Interviewer: The surface this binder covers on its target, a DsrE family protein, includes a long loop, a strand and parts of nearby helices. The binder is a 65-residue helical minibinder.

Target sequence: MNYLLIINSSETETIWNAFRFGSAALSRGHTVSAFLLGPAVEIEQLGDERFDVQKLLLRFDELGGVALSCGTCLRIRKMDAAAVCPMSTMDDLARLTEEADRVLTF

Starting binder: VNERQEEEDRERAEMYKRTIRRVYNDRSYSRRERRRRIYRLLEKIELIASRRVFREMERFVHRLL

Folding the sequences together gives this model.
């Protein structure tokens, strides 16, 4: 199945669990995309020893997961996208939502 | 394609070039690792961006590497 994860939080445990689920779904043979918007685009800057979100994002990507960052949210924050989650758009999100079999929000 | 889409494609391409350059110049990774990360990035761009943007990035990477 094709899963879409929409992540709209900078709370580290929330992001950490989102990517834990995404990696589990990838391991079951699903395709998984994750779209970071709002405060979630700050992911490279988030530090938490208990909930290492960068490590989990890298693992998700290694398993074939596709992570993307909202371009408008990055511009508002004057940030560049991390290479592991390249810039995307709301038009892309709309298309990904149309193509998804399941949509989960975090 | 309308003017709004062309503007978005240009902005998108410029952002991807900055991202690719940042990976290319990051000496905390080996040359092999930087190359792998750049090609993985191209795969994602192919999935989400227009064919024109993807081909522009493909040419950019070919000249860079």

How do they meet?

Designer: The binder's first helix follows the target loop carrying A83, P86 and M87, while its second reaches target D61, V66 and L68. Several acidic target residues pair with basic binder side chains. All structures and outcomes here are computed predictions, untested by experiment. Each variant is compared with the template, meaning the best design so far.

Interviewer: With the mutation T19A, does the binder become less sticky toward the target?

Designer: No, it is predicted to be about equally sticky, so the template stays. In the first helix, T19 rests against target A83, whereas alanine only grazes A81 and A83. Binder L41 and K44 pick up contacts with target A83, which may compensate.

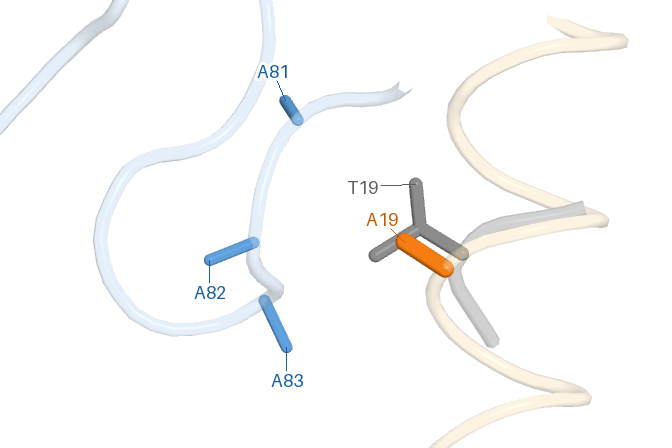
T19A near target A81, A82 and A83, with the old side chain gray, the new one orange and target residues blue. Only one of the repeated predictions is pictured each time, with dashes for its possible hydrogen bonds; the text counts only contacts that most of the models share.

Interviewer: How would R12M change the interaction?

Designer: It would weaken it, by prediction. Binder R12, also in the first helix, lies against target M87 and forms a salt bridge with D92. Methionine keeps the M87 contact and adds target T89, but cannot pair with the acid, which probably explains the loss.

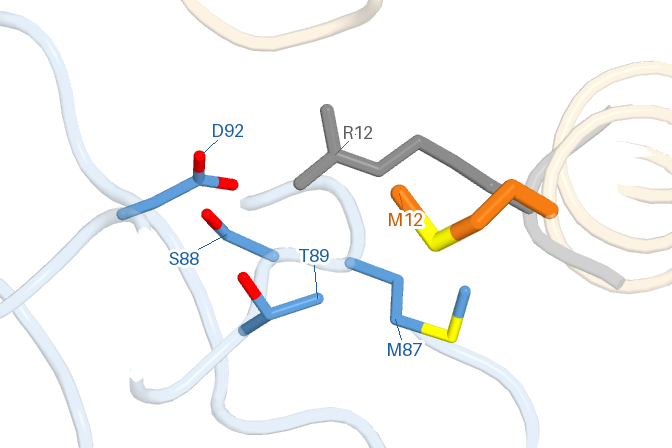
R12M beside target M87, T89 and D92.

Interviewer: Does R12S reduce how well the binder holds on?

Designer: Yes, the modelled hold is greatly reduced. Serine loses the bridge to target D92 and hardly reaches M87. Set beside methionine, this suggests that both charge and side-chain length matter here.

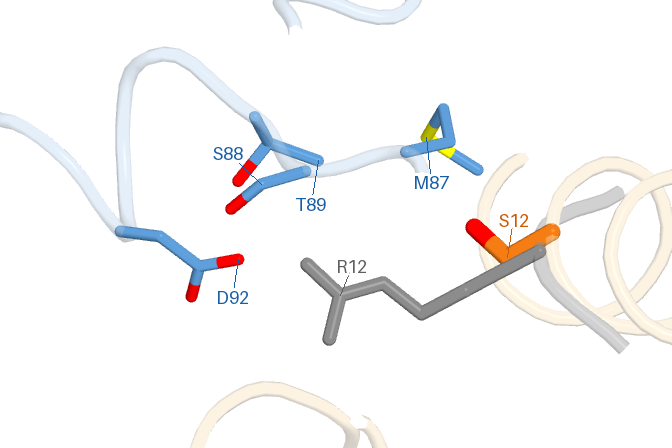
R12S beside target M87, T89 and D92.

Interviewer: Which direction does binding move with Y16I and L41W together?

Designer: Sharply downward, in the prediction. In the template, Y16 touches target M87 and hydrogen-bonds to its backbone, while L41 in the second helix sits against target P86. The variant cannot be placed reliably on the target, so its contacts are unknown and neither mutation can be singled out.

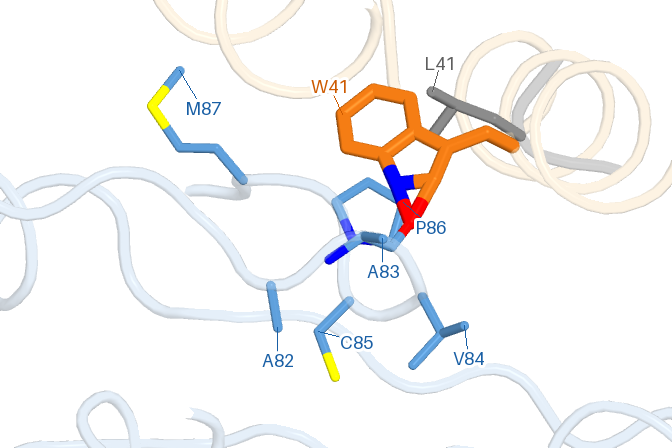
L41W beside the target stretch from A82 to M87.

Interviewer: Is R12K an upgrade?

Designer: Yes, a predicted upgrade, and it becomes the template. Like arginine, lysine lays its hydrocarbon stem on target M87 and pairs its charge with D92. Binder E8 gains contact with target T89 but also nears the like-charged D92, so the contacts do not clearly explain lysine's advantage.

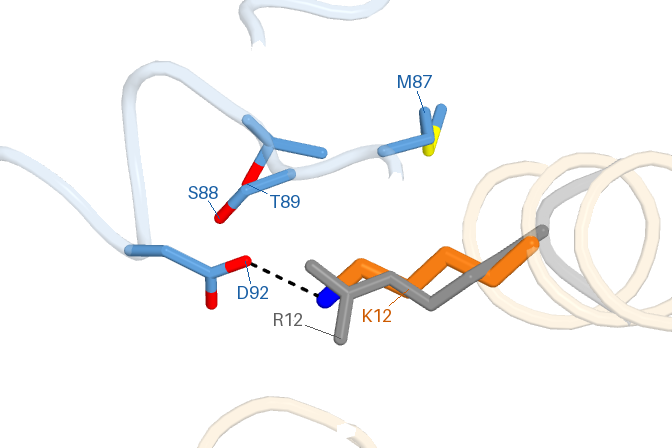
R12K beside target M87, T89 and D92.

Interviewer: Does R21E make the binder less sticky?

Designer: No, its computed stickiness is about the same, and the template keeps R21. Neither side chain at this first-helix position steadily touches the target, which may be why reversing the charge is tolerated.

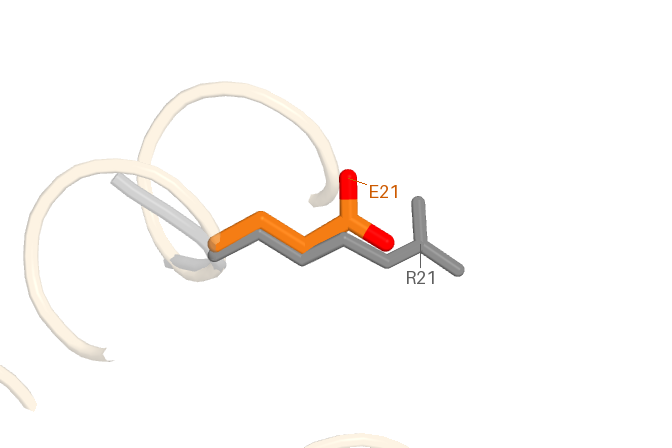
R21E, with no target residue near enough to draw.

Interviewer: How would M15S change the interaction?

Designer: It is expected to strengthen it, and it joins R12K in the template. Both side chains touch target M87 from the first helix. With serine, binder R18 also settles against target D80, and binder I48 against target S88. A smaller residue may let its neighbours fit more closely.

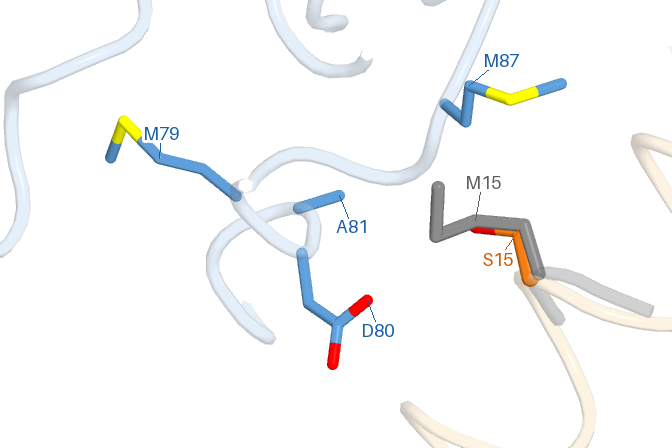
M15S near target M79, D80, A81 and M87.

Interviewer: Do E8S and K44W together loosen the hold?

Designer: Yes, the predicted hold is far weaker. Binder K44, in the second helix, bridges to target D61, hydrogen-bonds to the V84 backbone and touches V66 and P86. Tryptophan retains only P86. Serine at binder position 8 removes a charge near target D91 and D92, but scarcely reaches T89. Losing the lysine's network is a plausible cause, though the pair does not isolate it.

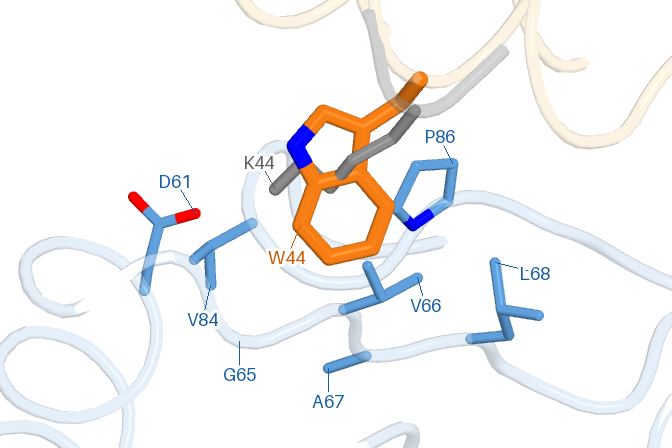
K44W among target D61, V66, V84 and P86.

Interviewer: Which way does binding move with E8Q and Y16I?

Designer: Steeply downward, as modelled. Glutamine replaces a like-charge encounter with a hydrogen bond to target D91, which looks helpful. But isoleucine loses the tyrosine's contacts with target P86 and M87, including the backbone hydrogen bond, and binder R22 switches its salt bridge from target E44 to D80. Both variants containing Y16I fare badly, which points to the tyrosine without proving it.

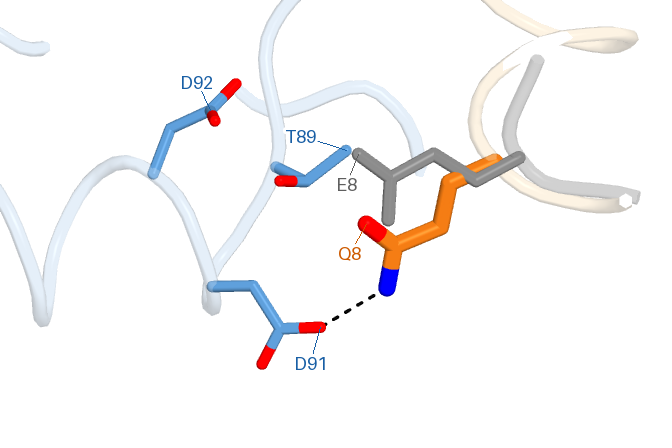
E8Q beside target T89, D91 and D92.

Interviewer: Is E6R with T19A an upgrade?

Designer: Yes, a computed upgrade, and both enter the template. Binder position 6, in the first helix, has no lasting target contact either way. A19 keeps the contact with target A83, which binder L41 and K44 now also reach. T19A alone is neutral on the starting design, so the gain could reflect more positive charge near an acidic surface, the changed template or the combination.

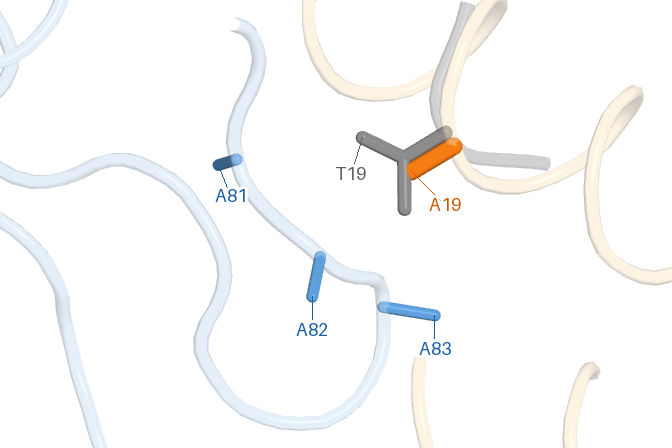
T19A beside target A81, A82 and A83.

Interviewer: With E11F and R40Y, does the binder become less sticky?

Designer: Yes, far less sticky by prediction. Binder E11 in the first helix pairs with target R75, and binder R40 in the second with target D61. The aromatic replacements still touch those partners, but both salt bridges vanish. Ring contacts apparently cannot replace the charge pairs, though each mutation's share is unknown.

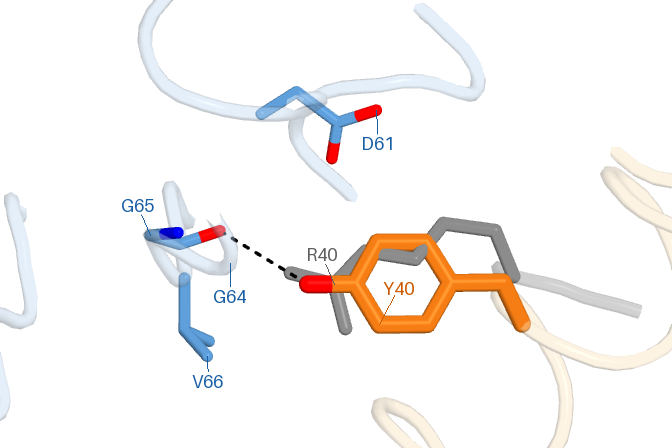
R40Y beside target D61, G64, G65 and V66.

Interviewer: How would S15M change the interaction?

Designer: It would weaken the predicted interaction. Restoring methionine keeps target M87 in contact and adds D80, yet serine again comes out ahead. Touching more of the target need not mean fitting it better.

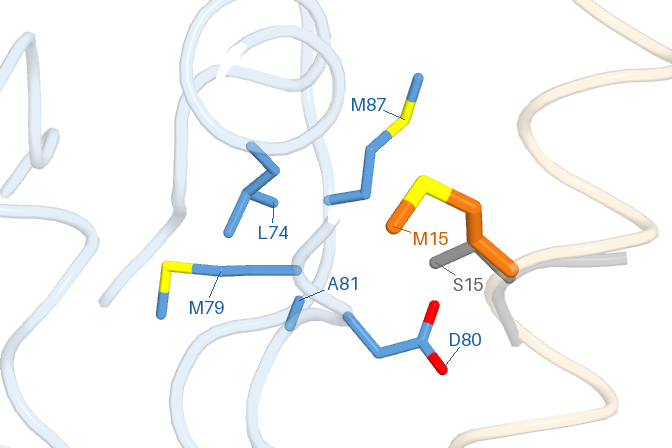
S15M near target L74, M79, D80 and M87.

Interviewer: Do S15L and R36H reduce the hold?

Designer: Yes, the computed hold drops greatly. Leucine still touches target M87, but binder Y16, R18 and A19 no longer nestle against target P86, D80 and A83, respectively. Extra bulk may be propping the first helix away. Histidine also loses the faint contact that R36, in the second helix, makes with target E62, so leucine cannot take all the blame with certainty.

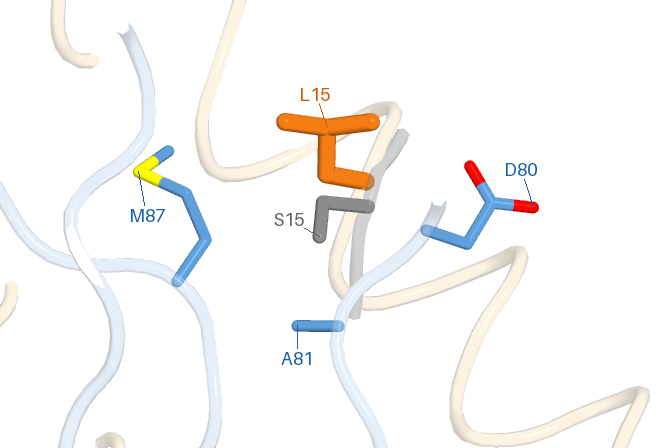
S15L near target D80, A81 and M87.

Interviewer: Which direction does binding move with S15D and R52A?

Designer: Downward, in the prediction. Aspartate keeps touching target M87, but binder R18 lies less snugly on target D80, and binder R22 loses its bridge to target E44. Position 52, in the binder's third helix, has no steady contact before or after. An acid may be unwelcome near this loop, although both mutations make the binder more negative.

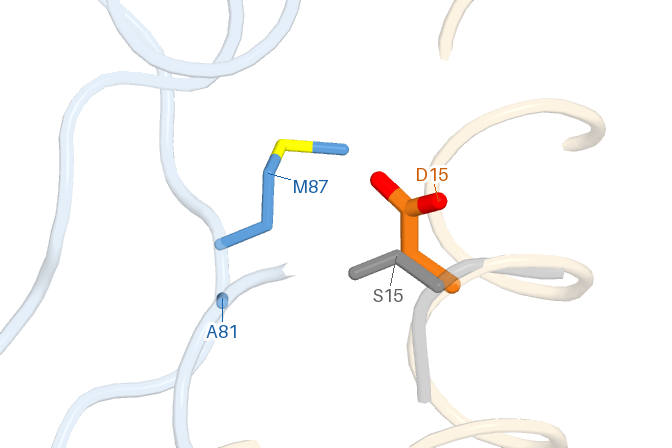
S15D near target A81 and M87.

Interviewer: Is R31Y an upgrade?

Designer: No, more of a predicted sidegrade, and it is not kept. Neither arginine nor tyrosine at this second-helix position engages the target consistently.

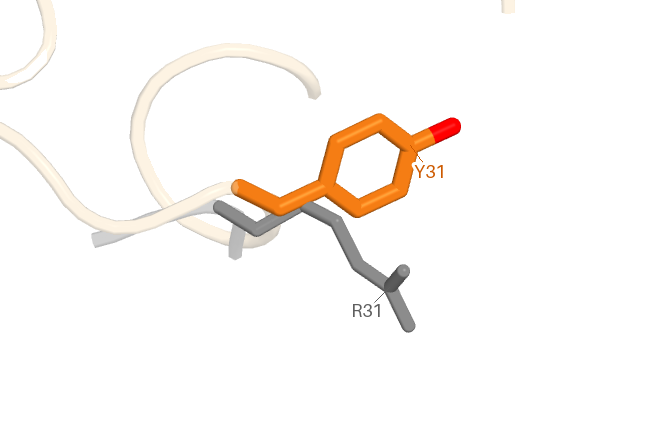
R31Y, with no target residue close enough to show.

Interviewer: Does E56L leave the binder less sticky?

Designer: No, it is modelled as about equally sticky, so the template stands. This third-helix position makes no stable target contact with either residue, so the added hydrophobic surface seems to have nothing to meet.

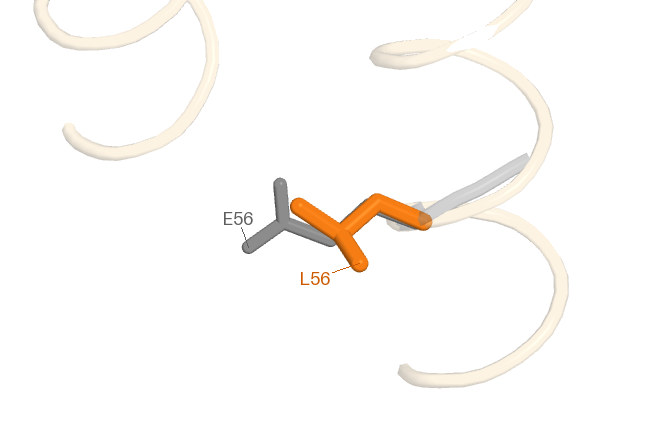
E56L, with no target residue near enough to appear.

Interviewer: Which design is best overall?

Designer: The one carrying E6R, R12K, M15S and T19A. It is predicted to bind far better than the start, with a confidently modelled interface.

Its sequence: VNERQREEDREKAESYKRAIRRVYNDRSYSRRERRRRIYRLLEKIELIASRRVFREMERFVHRLL

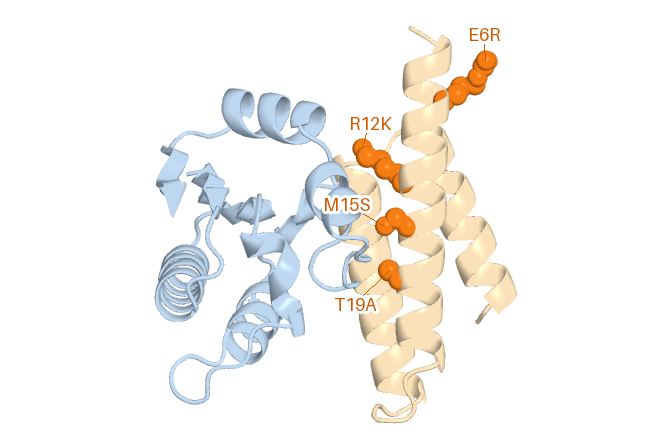
The whole final complex, with the target pale blue, the binder pale orange and side chains that differ from the start as orange spheres.

Interviewer: What does this target want from a binder?

Designer: The predictions favor a close fit to the target loop, surrounded by complementary charges. On the binder, that means tyrosine at 16 against target P86 and M87, a small uncharged residue such as serine at 15, and alanine or threonine at 19 beside target A83. Binder L41, L47 and I48 supply nonpolar contact with target P86, V66 and L68, respectively.

Binder position 12 does best with a long, positive side chain, preferably lysine, spanning target M87 and D92. The other salt bridges join binder R4 to target D91, E11 to target R75, R18 to target D80, R22 to target E44, and both R40 and K44 to target D61.

The predictions disfavor removing the charge at binder position 12 or putting methionine at 15. With less certainty, because the mutations come in pairs, they also argue against leucine or aspartate at 15, isoleucine at 16, tryptophan at 41, and aromatic rings in place of the charges at 11, 40 and 44. Single mutations away from the interface, at binder positions 21, 31 and 56, make little predicted difference.